# A nanobody against a helix and a strand edge

A tryptophan on a helix, beside the edge of a β-sheet, marks this site on a nucleotidyltransferase domain-containing protein from Bacillales. The binder is a nanobody. Every structure and binding effect described here is computed, and none is measured.

Target sequence: MQAVLLFGSRAHGDFNNLSDIDLAIKAPRISDKDWLLVTEQIENELDTLLKIDLVLYEQVSEELQRQINQCYQVLYSETSL

Starting nanobody: QVQLVESGGGLVRPGGSLRLSCAASGSVSSINIMGWYRQAPGKQRELVARISSDGDIDYADSVKGRFTISRDNAKNAVYLQMNSLKPEDTAVYYCNAIVGKYHVRTYWGQGTQVTVSS

Structure prediction before any mutation:
């Protein structure tokens, strides 16, 4: 897992407590099995009725990638030195 | 885009049974996981049971042996058979669905009340 990005209304600052949670995961080598496990773990860790929109960045359309790139916050990134 | 509708809640005495149903409608391409969560007043929502499209099942320890989850993939429906109900099972029960492969979206129903009381 290389990065976790927050995007959508919460990244733009135009959200409230009921807004969706939009997360993009950068993980270019993740297997489909491990990806499913990630989605289940995120669901289990969130105690909320909010809609969660979870994106595997490398596998979605270029249009969605561009939308994410326009405005996001980094929640986690791998540091390589 | 996807709507979840729960049914089957109600009032039942301790030791009784209820069967919850949840059907998904709308633009469903693939539903990976369906499940049930519950929330009692003043408490955090907790997983009760979930089932994948290929039949993998997970139960909360507090309901094992009493609750049974099942799924009808053709109807996009999930069911929870609740036996040997206890007052501690009193909660709003929410249906949940995880949809999509690489653009994964979660959906929640509006909830159905289950009350276990003398």

Numbering runs sequentially along each chain, not by an antibody scheme. The tryptophan, target Trp35, shares its helix with the acidic Asp32, Glu40 and Glu43. The nanobody's third complementarity-determining region (CDR3) pairs backbone to backbone with target Ile52, Leu54 and Leu56, while its framework covers target Leu49. Each step changes the parent sequence, meaning the best nanobody so far.

## The CDR3 strand and CDR2

Step 1 combines p.Tyr102Arg, p.His103Phe and p.Thr106Tyr. Tyr102 lies against target Asp32, Trp35, Leu56 and Gln59, His103 hydrogen-bonds to target Asp53, and Thr106 rests on target Glu43. The variant is predicted to bind much worse. It cannot be placed reliably, so contacts cannot tell us which change is responsible.

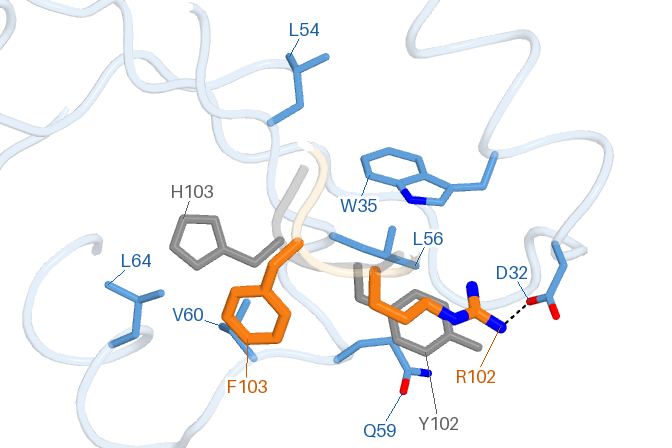
The changes p.Tyr102Arg and p.His103Phe, with old side chains gray, new ones orange, and target residues including Asp32, Trp35 and Leu56 blue. Each close-up shows one of several predicted models, with close polar atoms joined by dashes; the text counts only contacts that most of the models share.

Step 2 makes p.Ile57Thr at a CDR2 position with no lasting target contact. This is predicted to be neutral. Threonine also stays clear of the target, which probably explains the indifference.

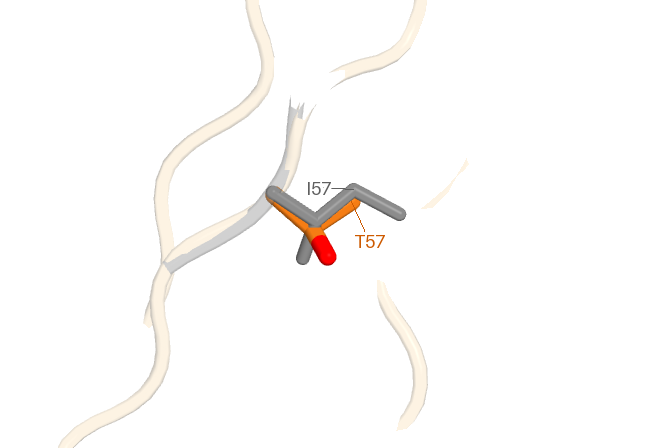
The change p.Ile57Thr, with the old binder laid onto the new pose and no target residue near enough to draw.

Step 3 pairs p.Arg50His with p.Val104Trp. Arg50 hydrogen-bonds to target Asn44, and Val104 both pairs with and leans on target Leu54. The changes are predicted to weaken binding. No dependable complex emerges; tryptophan may be too bulky between strand and helix, although its effect is not isolated.

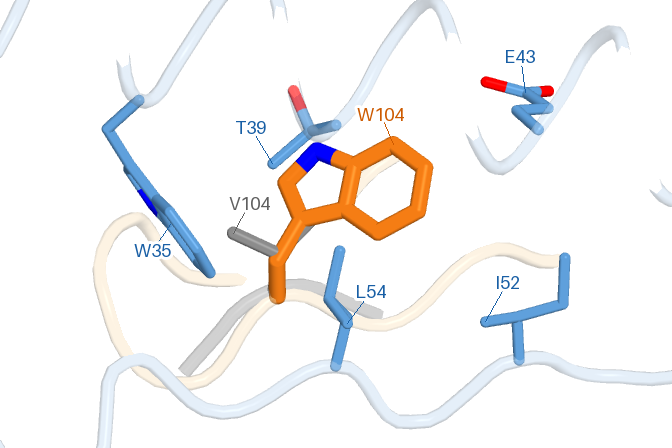
The change p.Val104Trp among target Trp35, Thr39 and Leu54.

Step 4, p.Tyr107Trp, replaces a ring that only grazes target Lys51. Predicted binding stays about the same. Tryptophan lies against Lys51 and binder Arg105 meets target Asp53, but binder Val104 loses its packing against target Leu54, so gains and losses may cancel.

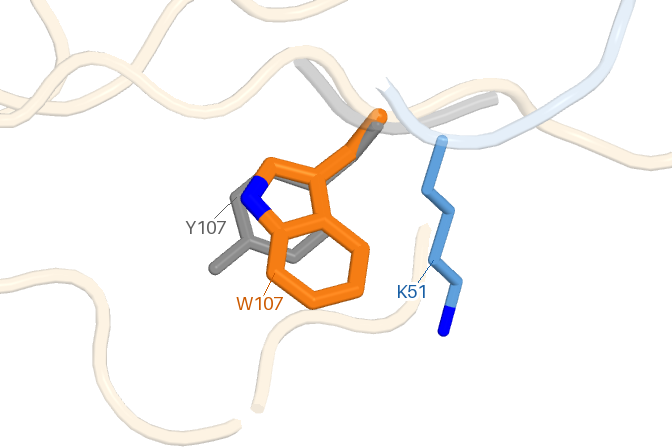
The change p.Tyr107Trp beside target Lys51.

## The helix face around target Glu43

Step 5 makes p.Ile98Lys, where isoleucine rests against target Glu43. The variant is predicted to bind better and becomes the parent sequence. Lys98 forms a salt bridge with Glu43, and binder Arg45 reaches that glutamate's backbone. A carboxylate plausibly prefers a polar partner here to a hydrocarbon.

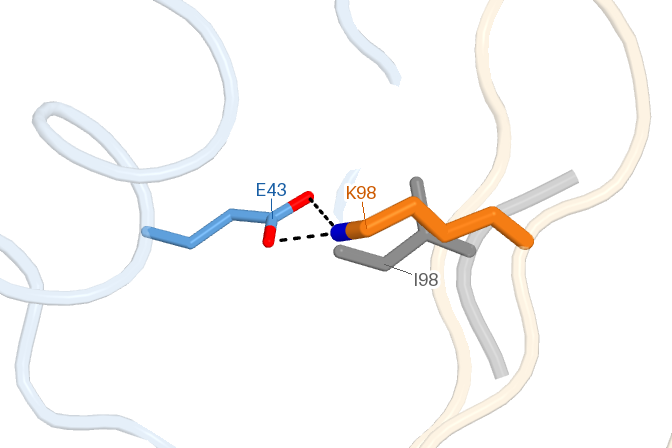
The change p.Ile98Lys beside target Glu43.

Step 6 is p.Thr106Phe. In this parent, Thr106 hydrogen-bonds to target Glu43 and pairs with the backbone of target Ile52. The change is predicted to be neutral. Phenylalanine keeps the pairing and touches target Thr39, Glu43, Ile52 and Leu54, perhaps just repaying the lost hydrogen bond.

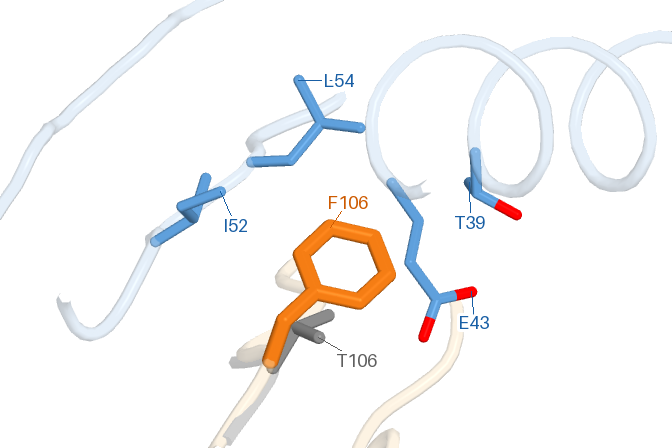
The change p.Thr106Phe among target Thr39, Glu43, Ile52 and Leu54.

Step 7 joins p.Lys98Leu to p.Val99Leu. Lys98 bridges to target Glu43, whereas Val99 has no steady partner. Together they are predicted to be deleterious. Leu98 merely rests on Glu43, Leu99 stays uninvolved, and binder Thr106 loses its hydrogen bond to Glu43. Losing these polar contacts is the likely cost.

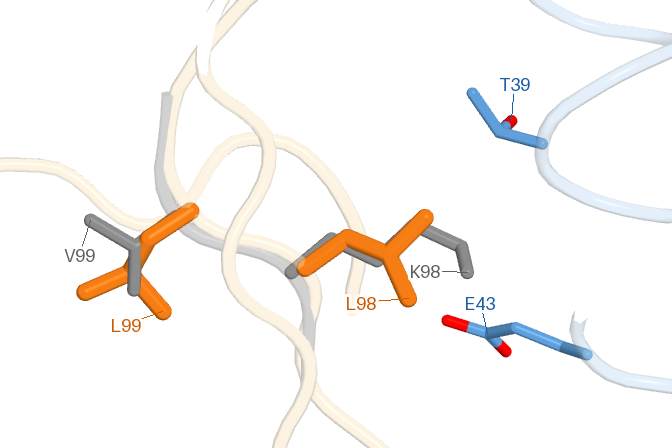
The changes p.Lys98Leu and p.Val99Leu with target Thr39 and Glu43.

Step 8 brings p.Asp56Glu, p.Lys98Val and p.Thr106Tyr. Binder Asp56 has no steady contact, while Lys98 and Thr106 both engage target Glu43. The variant is predicted to bind about as well as its parent. Glu56 and Val98 find no partner, but Tyr106 hydrogen-bonds to the backbone of target Thr39, and binder Arg45 forms salt bridges with target Glu43 and Asp47. These gains may offset the missing lysine.

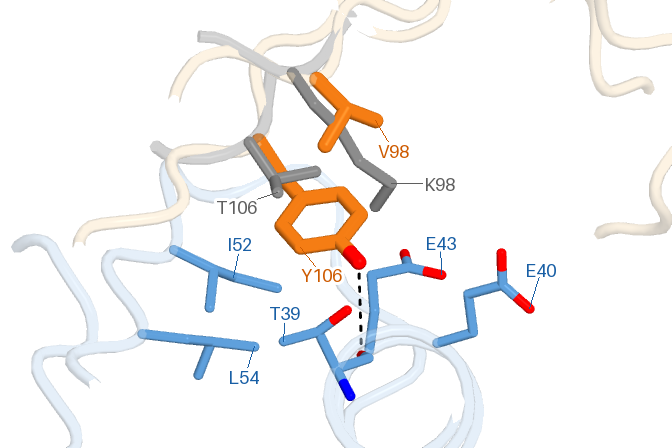
The changes p.Thr106Tyr and p.Lys98Val with target Thr39, Glu43 and Ile52.

Step 9 makes p.Arg50Thr, p.Arg105Gln and p.Thr106Ser. Arg50 now bridges to target Glu40, Arg105 lies along target Lys51, and Thr106 bonds to target Glu43. Predicted binding is essentially unchanged. Gln105 and Ser106 preserve most of the old contacts while Thr50 loses its partner, suggesting that the Glu40 bridge is dispensable here.

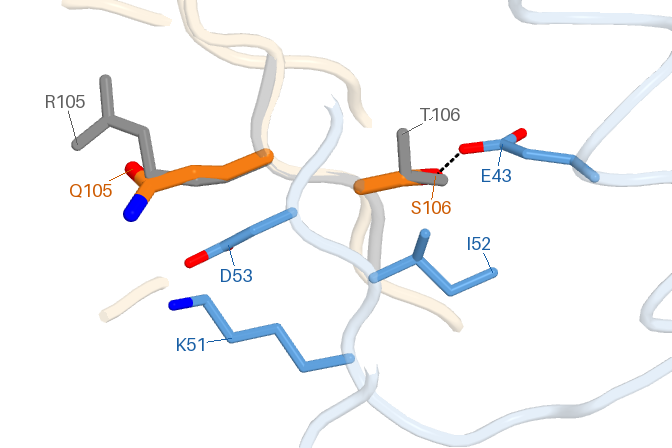
The changes p.Thr106Ser and p.Arg105Gln with target Glu43, Lys51 and Ile52.

Step 10 applies p.Lys98Arg and p.Thr106Asp, both at residues bonded to target Glu43. This variant is predicted to bind worse. Arg98 keeps the salt bridge and adds a hydrogen bond to target Thr39, but Asp106 puts a negative charge beside Glu43. Repulsion is the probable cause.

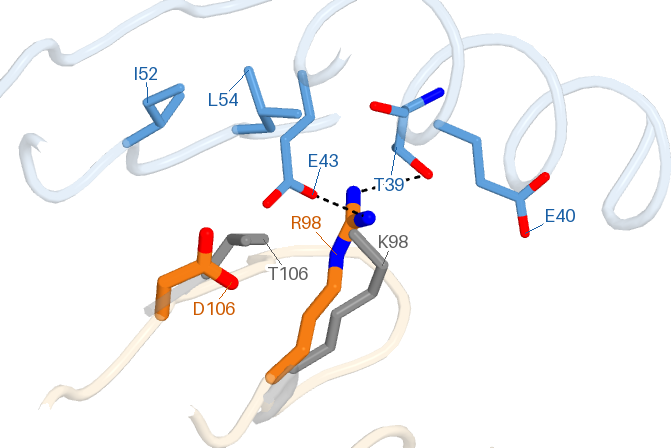
The changes p.Thr106Asp and p.Lys98Arg with target Thr39, Glu43 and Ile52.

Step 11 combines p.Arg50Lys and p.Thr106Ile. Arg50 bridges to target Glu40, and Thr106 contacts target Glu43 and the Ile52 backbone. The pair is predicted to strengthen binding greatly, and both changes enter the parent sequence. Lys50 keeps the bridge, while Ile106 keeps the backbone pairing and nestles against Glu43 and Ile52. Binder Asn96 gains a hydrogen bond to Glu43, and binder Trp108 to the backbone of target Thr48. A hydrophobic, β-branched residue should suit this strand, but neither change is tested alone.

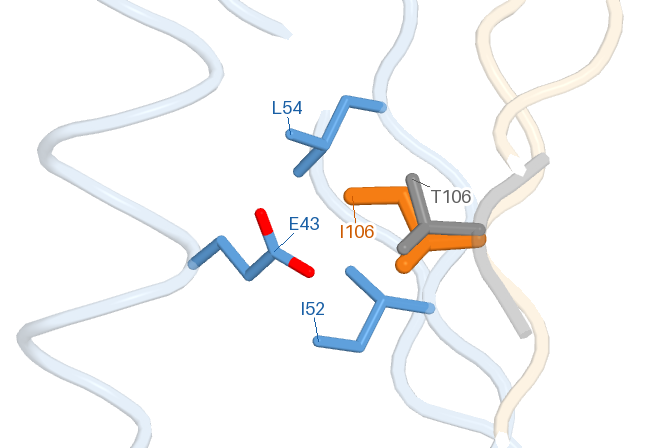
The change p.Thr106Ile among target Glu43, Ile52 and Leu54.

Step 12, p.Asn96Arg, replaces the asparagine bonded to target Glu43. It is predicted to be neutral. Arg96 bridges to target Glu40 and Glu43, while binder Lys98 trades its own bridge for a hydrogen bond to target Thr39. The positive side chains may compete for Glu43.

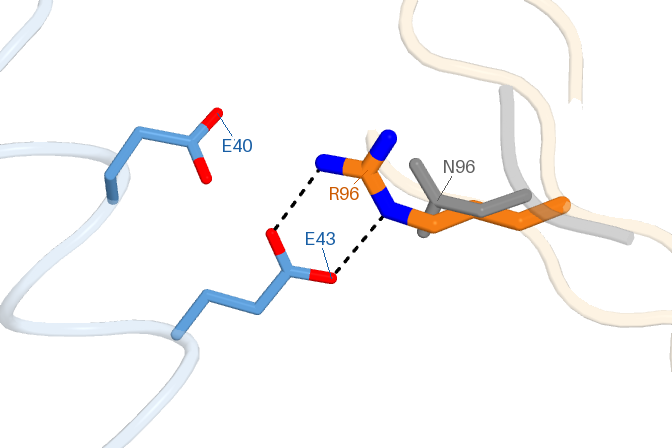
The change p.Asn96Arg beside target Glu40 and Glu43.

## The CDR3 tip and the paired strand

Step 13 makes p.Lys101Met and p.Tyr102Ser. Lys101 forms a salt bridge with target Asp32, and Tyr102 hydrogen-bonds to it while lying against target Trp35, Leu56 and Gln59. The changes are predicted to weaken binding. Backbone hydrogen bonds survive and Ser102 bonds to Gln59, but both positions let go of Asp32. That loss and the missing ring probably account for the decline.

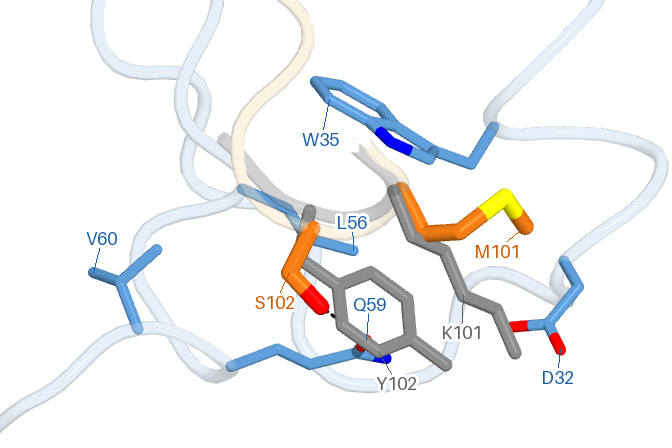
The changes p.Tyr102Ser and p.Lys101Met with target Asp32, Trp35 and Gln59.

Step 14 combines p.Tyr102Trp, p.Ile106Arg and p.Tyr107Asn. The old residues touch target Trp35, Ile52 and Lys51 respectively. The variant is predicted to bind far worse, and its position on the target is uncertain. Disturbing packing all along CDR3 may be too much at once.

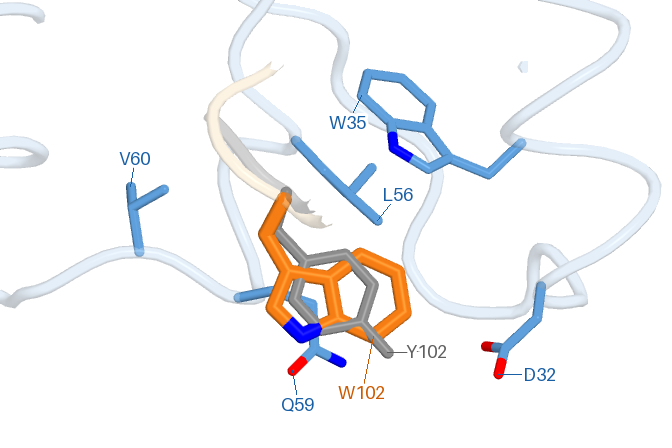
The change p.Tyr102Trp among target Asp32, Trp35 and Leu56.

Step 15 introduces p.Asn96Leu, p.Tyr102Glu and p.Ile106Pro. Asn96 bonds to target Glu43, Tyr102 to target Asp32, and Ile106 to the backbone of target Ile52. The set is predicted to be strongly deleterious. With no trustworthy complex, only chemistry offers reasons: proline lacks the amide hydrogen used in strand pairing, and glutamate could repel Asp32.

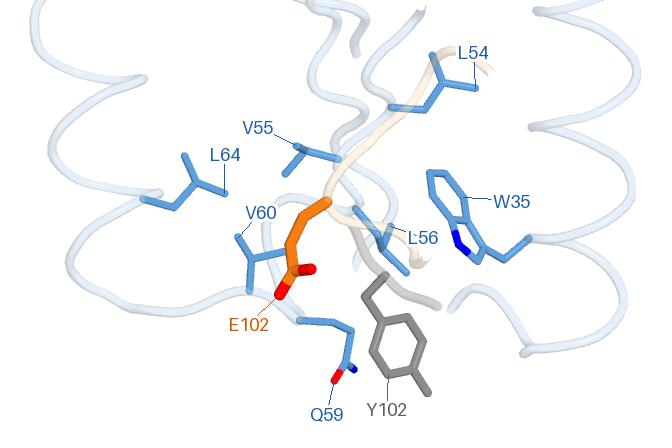
The change p.Tyr102Glu, with the variant laid onto the earlier design's pose, near target Trp35, Leu56 and Gln59.

Step 16 pairs p.Lys50Ile with p.Tyr102Leu, replacing the partner of target Glu40 and the ring beside target Asp32 and Trp35. Binding is predicted to weaken sharply, and no arrangement is convincing. Since step 9 tolerates losing the Glu40 bridge, suspicion falls mainly on the loss of tyrosine.

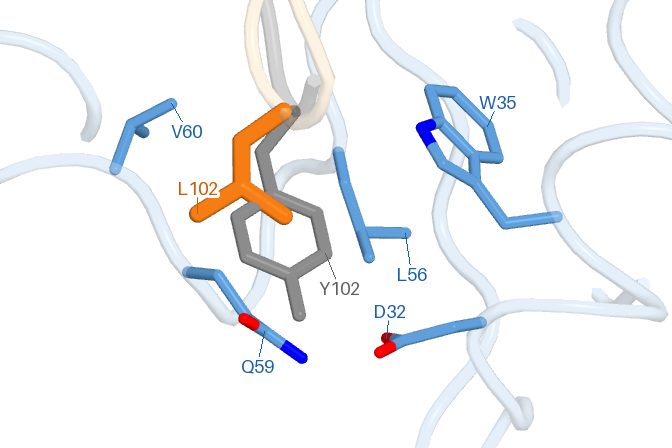
The change p.Tyr102Leu among target Asp32, Trp35 and Gln59.

Step 17 makes p.Val104Arg and p.Tyr107Asp. Val104 now leans on target Trp35, and Tyr107 on target Lys51. The variant is predicted to bind much worse. Its contacts cannot be read reliably, though a long, charged side chain probably fits poorly in valine's largely nonpolar space.

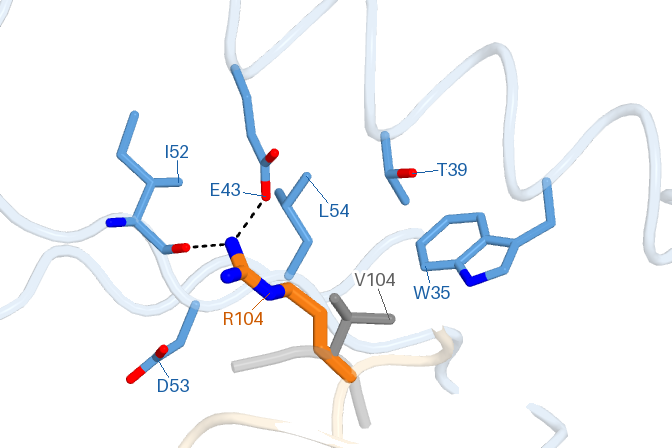
The change p.Val104Arg among target Trp35, Thr39 and Leu54.

Step 18 applies p.Val104Glu and p.Arg105Gln, at residues touching target Trp35 and Lys51 respectively. These are predicted to be highly deleterious. Glu104 keeps its backbone pairing but touches target Thr39 instead of Trp35, and binder His103 loses its bond to target Asp53. Gln105 still meets Lys51 and is tolerated in step 9, so the charge at 104 is the likelier cause.

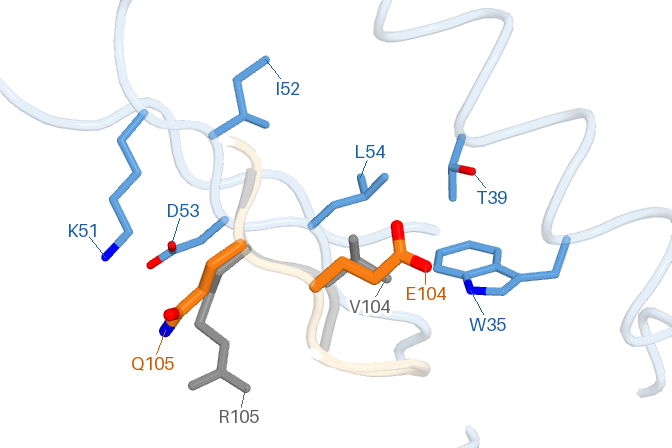
The changes p.Val104Glu and p.Arg105Gln with target Trp35, Thr39 and Lys51.

## The loops beside the helix

Step 19 combines p.Ile33Thr, p.Asp58Thr and p.Lys98Asn. Ile33 and Asp58 lack steady contacts, while Lys98 bridges to target Glu43. The combination is predicted to be beneficial and is carried forward. Asn98 hydrogen-bonds to target Thr39 and Glu43, Thr33 brushes target Glu40 and Glu43, and Thr58 remains uninvolved. Binder Asn32 meets target Leu36 and binder Tyr37 bonds to Glu43, although Tyr102 parts from target Trp35 and His103 from target Asp53. Shorter polar side chains may let the helix settle closer, but no single change can be credited.

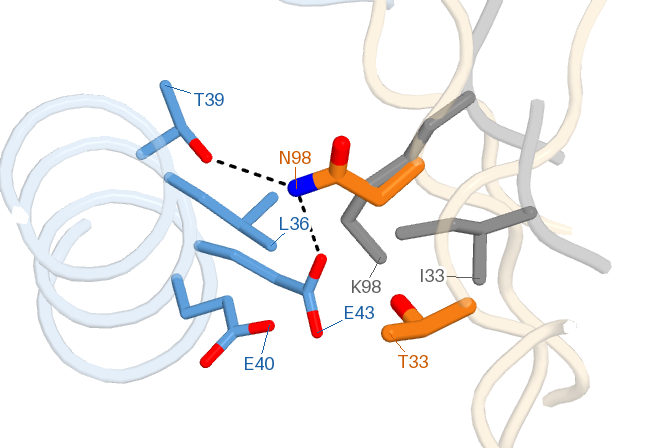
The changes p.Lys98Asn and p.Ile33Thr with target Leu36, Thr39, Glu40 and Glu43.

## The whole interface

The best design overall comes from step 19 and is predicted to bind far better than the starting nanobody. Relative to the start, it carries p.Ile33Thr, p.Arg50Lys, p.Asp58Thr, p.Ile98Asn and p.Thr106Ile.

Final nanobody: QVQLVESGGGLVRPGGSLRLSCAASGSVSSINTMGWYRQAPGKQRELVAKISSDGDITYADSVKGRFTISRDNAKNAVYLQMNSLKPEDTAVYYCNANVGKYHVRIYWGQGTQVTVSS

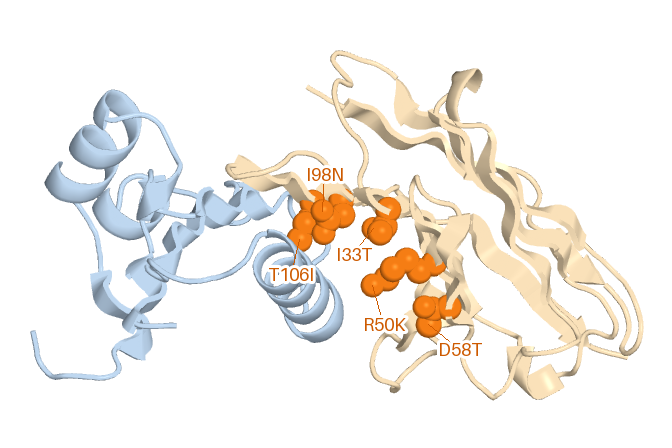
The final complex, with the target pale blue, the binder pale orange, and side chains that differ from the start as orange spheres.

The predictions favor a CDR3 whose positions 102, 104 and 106 pair with the backbone of target Leu56, Leu54 and Ile52. They favor lysine at 101 and tyrosine at 102 beside target Asp32, a small hydrophobic residue such as valine at 104, and an uncharged residue at 106, where isoleucine does best in company with Lys50. Around target Glu43 they favor polar partners at binder positions 37, 50, 96 and 98, with Lys50 supplying the final design's salt bridge. Framework Tyr94 and Trp108 cover target Leu49, though neither is varied.

The predictions argue against an acid or proline at 106, bulk or charge at 104, and replacing Tyr102, although each warning rests on combined changes. They also show no benefit from extra positive charge at 96 when target Glu43 already has a partner.